Interviewer: The target is a DnaJ family chaperone from the Rhizobium/Agrobacterium group: MDLQRRKLKVLEAKAFETLDLSPDATPEEIRSRYKQRLKMHHPDANHGERNSEDELRASIDAHKILKLNGFC

The starting antibody Fv is: VH: QVHLQQSGAELLRPGTSVKMSCKASGYTSDLYWIGWTKQRPGHGLEWIGDINPSYGETNYNEKFKGKATLTADKSSSTAYMQFSSLTSEDSAIYYCARSVRDDGRILGFNYWGQGTSVTVSS VL: DIILTQDELSNPVTSGESVSISCRSSKSLLDDDDNIYFNWFLQRPGQSPQLLIYLDDHRASGVSDRFSGSGSGTDFTLEISRVKAEDVGVYYCQQSLDSTPTFGGGTKLEIK

In silico complex, binder last:
């Protein structure tokens, strides 16, 4: 039984999309995927491209939104 | 190219203060913090604290609270560190480095300034 | 406080040989995402620290594949194969698990 299911706000839906997660993801799944994306776009990695910086920022922002709204 | 340019060497007397700078170039994002690290011969490296120059937010190693003050000027992309009440134990090389914070954890340590030598002598 | 302990190398290393540098942490640096928040730096004489390894075993941008990191969450090893003159300096380990990173005391590498 989903005790906390509710309609997603636009920013929340985008945050789940950024992390490539279902809105039904558990807090642990959200934290795990977030850390995986931080590793993938790690600032010390051999990327050098603007896209990797943008993905790092997007991941940090998505995690903030989900945390502030009680999903993780 | 990311570059951190630090201010020149300082020779100071005990009981005075010093303010050193770290000017950042080659990036413009508000994602990045500037952290400061102390190096004394025989004592290794000690992280002092960091600042986000875009927002002015700071974090300090507890050991340096009250000793170090971190500030920044967003318009010039420059971070500053001021030490007060200097003693001979403050004689060291001080490095700035660029980093990212995710929520409280520091990521990224790949870009360092050249260091500022501080000598405190009586 | 997370304390990192590095041993000294007892003798200079012969050029072309391999060397292992160790670091021990007072606390596991493994997080629940299976990442190990542990870094290695080289500081060559007269230079700023240079990041070699991040997240235990990942080489930073531009770092030779002669450097290899490994660890178990508390015990870490930096392997340097075919040691060259450019590898001379002090190697520092660092934890980045919490909001106040700490460093080991350093391990000096010299070539005879």

What is the site like?

Designer: It is mostly helical, with hydrophobic Leu38, Pro43 and Ile60 among lysines, arginines and acidic Asp44 and Glu53. The structures and binding outcomes here are all computational predictions, not experimental measurements. Numbering is sequential along each chain, and antibody residues are marked VH or VL.

Interviewer: What happens with VH Asn110Asp and VL Asn35Ile?

Designer: The variant scores below the start. Originally, VH Asn110 lies against target Asp44, and VL Asn35 hydrogen-bonds to target Lys39. No reliable pose emerges afterward, so repulsion between the two aspartates is only an inference.

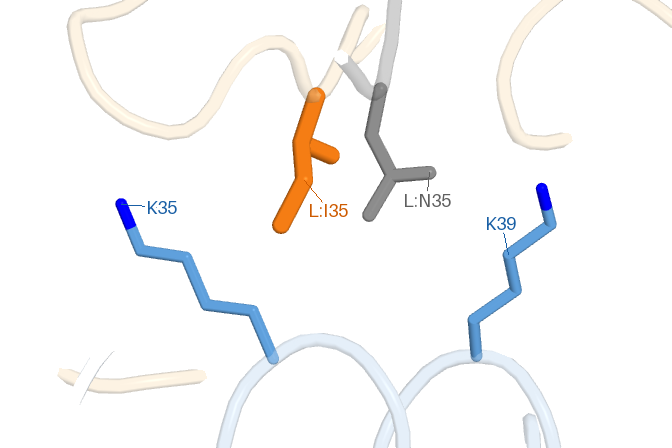
VL Asn35Ile overlaid on the earlier pose, with the old side chain gray, the new orange, and target Lys35 and Lys39 blue. Throughout, dashed lines are the polar contacts of just the one model drawn; the text counts only contacts that most of the models share.

Interviewer: And VH Asp30Gly with VH Asp102Tyr?

Designer: That pair is predicted to be strongly deleterious. Glycine cannot keep VH Asp30's salt bridge to target Arg57, and tyrosine adds bulk where VH Asp102 meets target Leu38. Either could matter, but the new placement is uncertain.

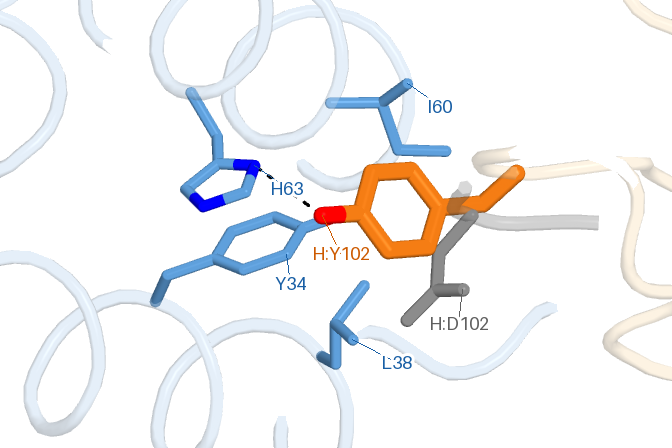
VH Asp102Tyr with target Tyr34, Leu38, Ile60 and His63.

Interviewer: What about VH Phe109Glu, VH Asn110Asp and VL His58Gln?

Designer: Predicted binding is far worse. Both original VH residues make backbone hydrogen bonds with target Asp44, while VL His58 grazes target Lys39. The variant's contacts are unresolved, though two more acids near Asp44 plausibly repel it.

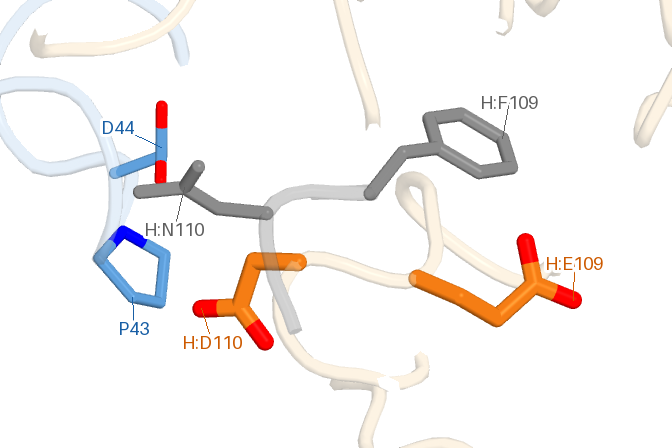
VH Phe109Glu and Asn110Asp with target Pro43 and Asp44.

Interviewer: How do VH Gly108Asp, VL Asp32Glu and VL Asn35Ile fare?

Designer: They score far below the start, without a dependable pose. VH Gly108 brushes target His42, Pro43 and Asp44, where a side chain may not fit. VL Asp32 has no steady partner to lose, while VL Ile35 cannot keep the side-chain bond to target Lys39.

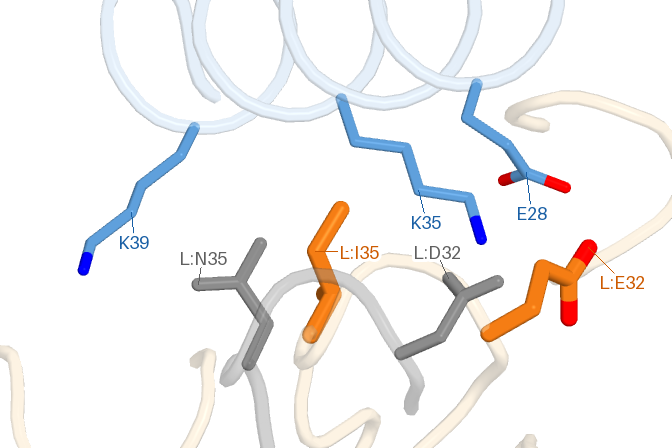
VL Asn35Ile and Asp32Glu overlaid on the earlier pose, with target Glu28, Lys35 and Lys39.

Interviewer: And VH Leu31Phe with VH Asp103Leu?

Designer: This variant is predicted to bind worse. VH Phe31 extends leucine's packing on target Leu56 to Glu53, Arg57 and Ile60. However, VH position 103 trades a salt bridge with target Lys67 for packing against Lys64, and VH Ser29 loses its hydrogen bond to target Arg57. The added packing apparently fails to repay those polar losses.

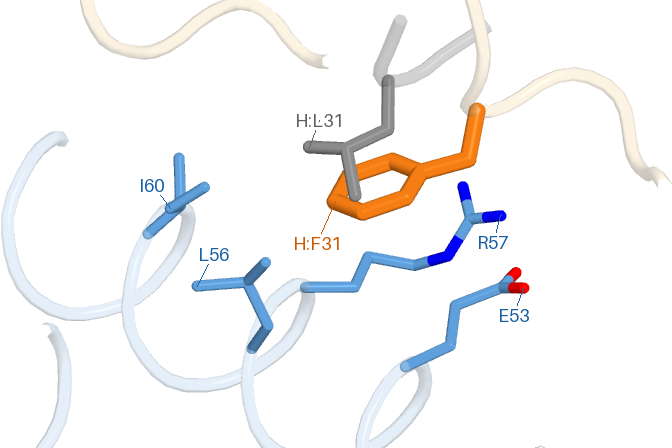
VH Leu31Phe with target Glu53, Leu56, Arg57 and Ile60.

Interviewer: What do VH Phe109Asn and VL Ala60Asn do?

Designer: Together they are predicted to be deleterious. Both positions keep their contacts with target Asp44, a backbone hydrogen bond and a faint touch respectively. Neighboring VL Ser61 loses its backbone bond to Asp44, which may explain the drop.

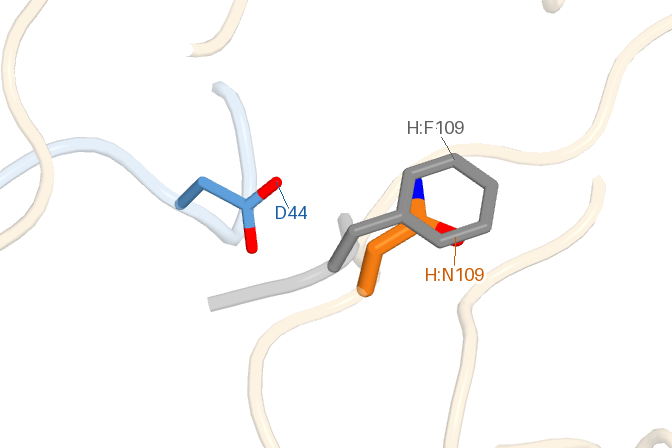
VH Phe109Asn with target Asp44.

Interviewer: What about VH Gly108Tyr with VH Phe109Met?

Designer: It scores far below the start and cannot be placed reliably. This stretch of CDR-H3 normally runs along target His42 to Asp44. A ring replacing glycine could crowd it and disturb the backbone bond from VH position 109.

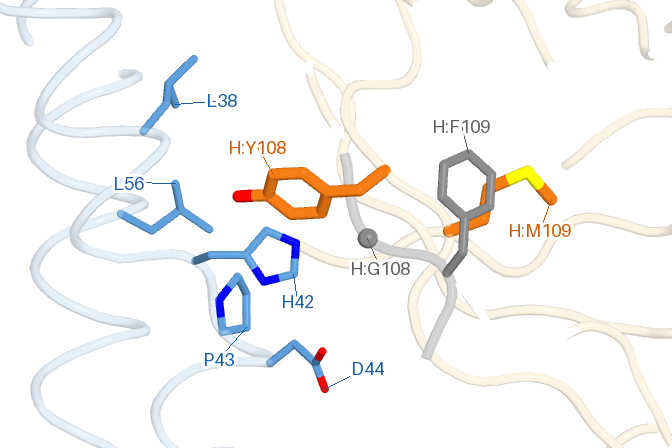
VH Gly108Tyr and Phe109Met with target His42, Pro43 and Asp44.

Interviewer: And VH Gly108Tyr with VH Asp102Ile?

Designer: Again, predicted binding is far worse. Whether isoleucine keeps aspartate's contact with target Leu38 is unclear, since the pose is unsettled. Suspicion falls on replacing VH Gly108, though that swap is not isolated.

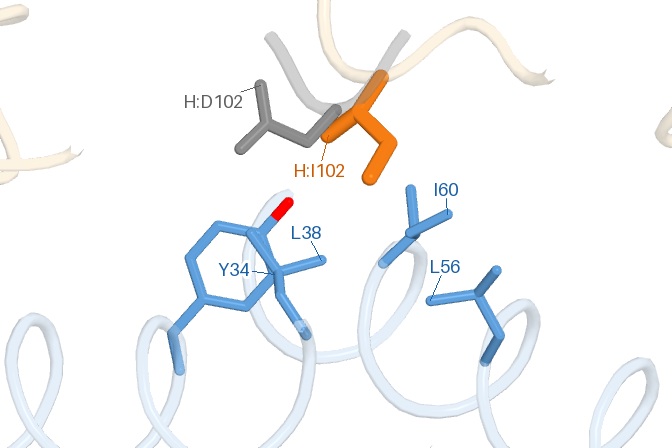
VH Asp102Ile with target Tyr34, Leu38, Leu56 and Ile60.

Interviewer: Suppose VH Asp102Ile comes with VH Asn110Asp and VL Asp32Glu?

Designer: The combination is predicted to be strongly deleterious. There is no trustworthy pose to read, but it again puts an acid where VH Asn110 meets target Asp44. The start remains the parent sequence.

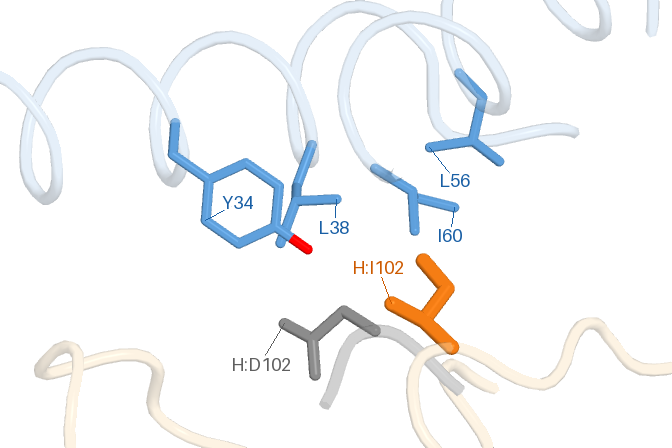
VH Asp102Ile with target Tyr34, Leu38, Leu56 and Ile60.

Interviewer: What about VL Leu29Val, Asn35Ile and His58Gln?

Designer: This variant is predicted to bind better and becomes the parent sequence. VL Ile35 gives up the hydrogen bond to target Lys39 and nestles against Tyr34, Lys35 and Leu38, whose ring and carbon chains suit a hydrophobic partner. VL Gln58 rests against target Lys39, which histidine only grazes, and VL position 29 still has no steady contact. Elsewhere, VH Asp103 loses its bridge to target Lys67. The new packing probably helps, but the swaps share the credit.

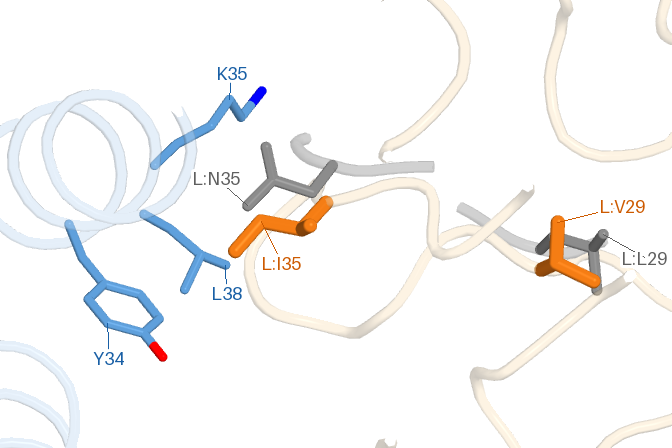
VL Asn35Ile and Leu29Val, with the old binder overlaid on the new pose, and target Tyr34, Lys35 and Leu38.

Interviewer: On that parent, how do VH Asp102Ile and VL Leu97Val fare?

Designer: They are predicted to be beneficial, and both carry forward. In the parent, VH Asp102 hydrogen-bonds to target Tyr34 and touches Ile60. Isoleucine keeps only the latter, a natural hydrophobic match. VH Asp103 gains a salt bridge to target Lys64 and VH Ser29 a hydrogen bond to Glu53, while CDR-H3 exchanges backbone bonds with target Asp44 for a bond to Pro43. VL position 97 has no steady contact either way, though an indirect contribution is possible.

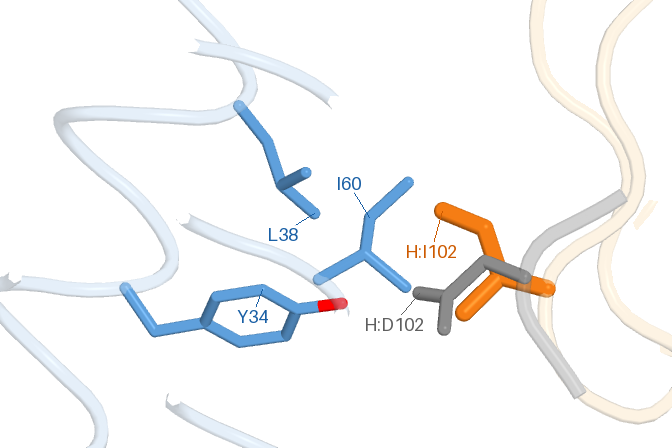
VH Asp102Ile with target Tyr34, Leu38 and Ile60.

Interviewer: And VL Asp32Glu with the reversion VL Gln58His?

Designer: That scores far below the parent sequence. The swapped positions hardly explain it: VL 32 keeps the salt bridge it now has with target Lys67, and VL 58 stays against Lys39. The cost may lie nearby, as VL Asp33 loses its hydrogen bond to target His63, and VL Ser61 those to Asp44 and His47.

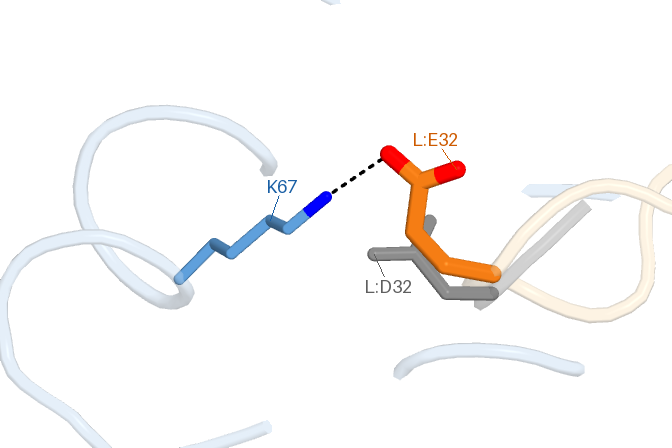
VL Asp32Glu with target Lys67.

Interviewer: What comes of VH Asn110Tyr with VL Tyr54Gln and Leu55Gln?

Designer: Predicted binding is worse. VH Tyr110 still touches target Pro43 but loses the bond to its backbone and the contact with Asp44. The glutamines hydrogen-bond to target His42 and the Leu38 backbone, yet VL 54 loses Lys39 and Asp44, and VL 55 loses His42. This patch may prefer the original aromatic and aliphatic cover.

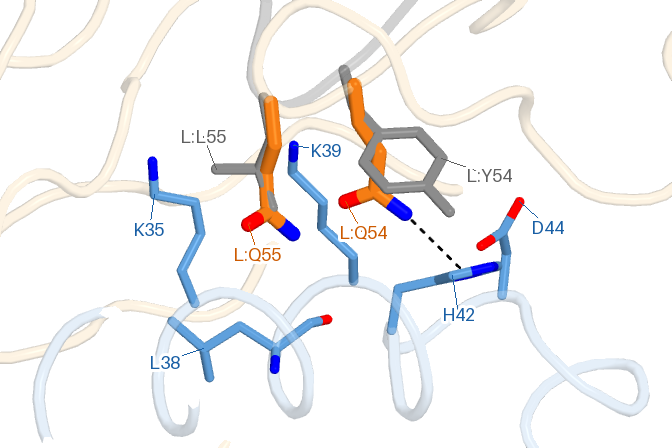
VL Tyr54Gln and Leu55Gln with target Leu38, Lys39, His42 and Asp44.

Interviewer: And VH Asp30Glu with VL Ser61Leu?

Designer: The pair is predicted to be deleterious. Despite keeping the charge, VH Glu30 only skims target Arg57, losing the salt bridge. VL Leu61 retains a backbone bond with target Asp44 and leans on Asn46, but lacks serine's bond to His47. Side-chain length and the hydroxyl may both matter.

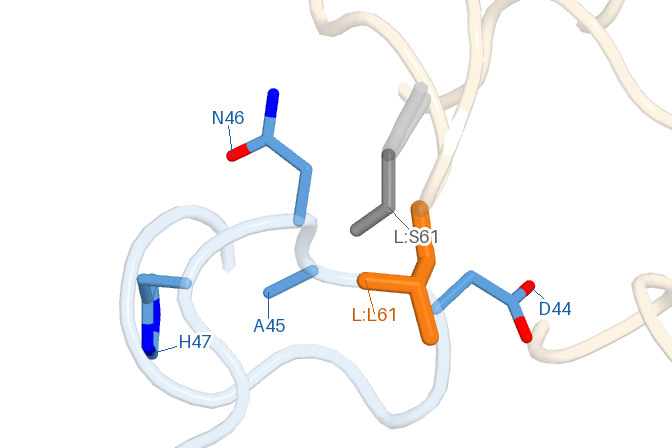
VL Ser61Leu with target Asp44, Asn46 and His47.

Interviewer: What about VH Ser29Ile and VH Tyr111Phe?

Designer: They score far below the parent sequence. Each removes a hydroxyl: VH 29 loses hydrogen bonds to target Glu53 and Arg57, and VH 111 its faint touch on His47. The serine seems the larger loss, although VL Asp34's bridge to target Arg31 also disappears.

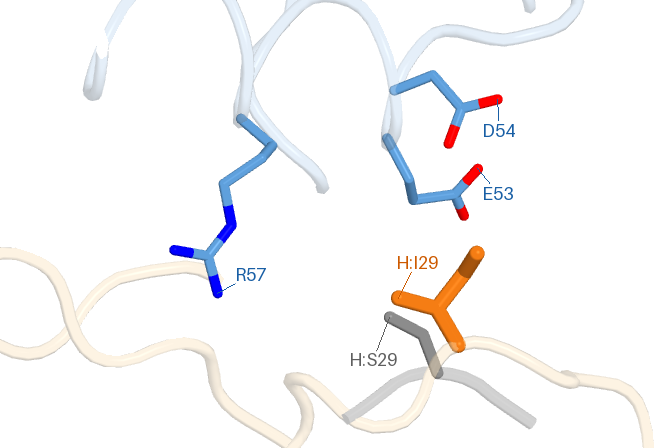
VH Ser29Ile with target Glu53, Asp54 and Arg57.

Interviewer: Which design is best overall?

Designer: The one carrying VH Asp102Ile and VL Leu29Val, Asn35Ile, His58Gln and Leu97Val. It scores far above the start, with moderate confidence in its predicted interface: VH: QVHLQQSGAELLRPGTSVKMSCKASGYTSDLYWIGWTKQRPGHGLEWIGDINPSYGETNYNEKFKGKATLTADKSSSTAYMQFSSLTSEDSAIYYCARSVRIDGRILGFNYWGQGTSVTVSS VL: DIILTQDELSNPVTSGESVSISCRSSKSVLDDDDIIYFNWFLQRPGQSPQLLIYLDDQRASGVSDRFSGSGSGTDFTLEISRVKAEDVGVYYCQQSVDSTPTFGGGTKLEIK

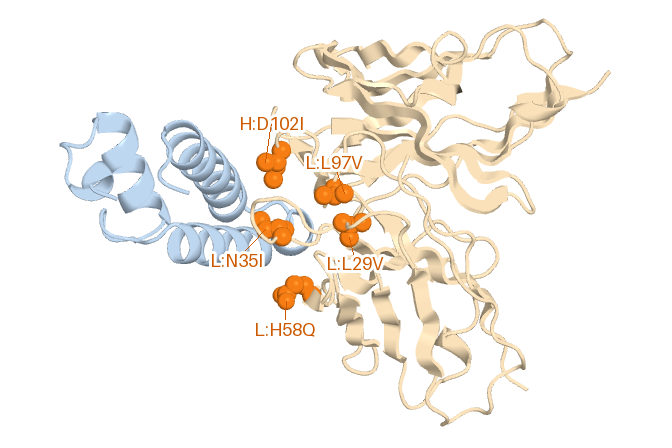
The final complex, with the target pale blue, the binder pale orange and side chains differing from the start as orange spheres.

Interviewer: What does this target want from a binder?

Designer: The predictions favor hydrophobic packing surrounded by well-placed polar groups. Isoleucines at VH 102 and VL 35 cover target Ile60 and Tyr34, while VH Val100 and Leu107 and VL Tyr54 and Leu55 cover the stretch from target Leu38 to Asp44. Aspartates at VH 30 and 103 and VL 32, 33, 34 and 57 pair with the target's arginines and lysines. Small polar VH Ser29, VH Asn110 and VL Ser61 supply hydrogen bonds.

They disfavor acids at VH 108 to 110 near target Asp44, replacing VH Gly108, lengthening VH Asp30 or VL Asp32, and making those serines hydrophobic. These preferences are inferred from grouped swaps, and context matters: both favored isoleucines also appear in variants predicted to bind worse.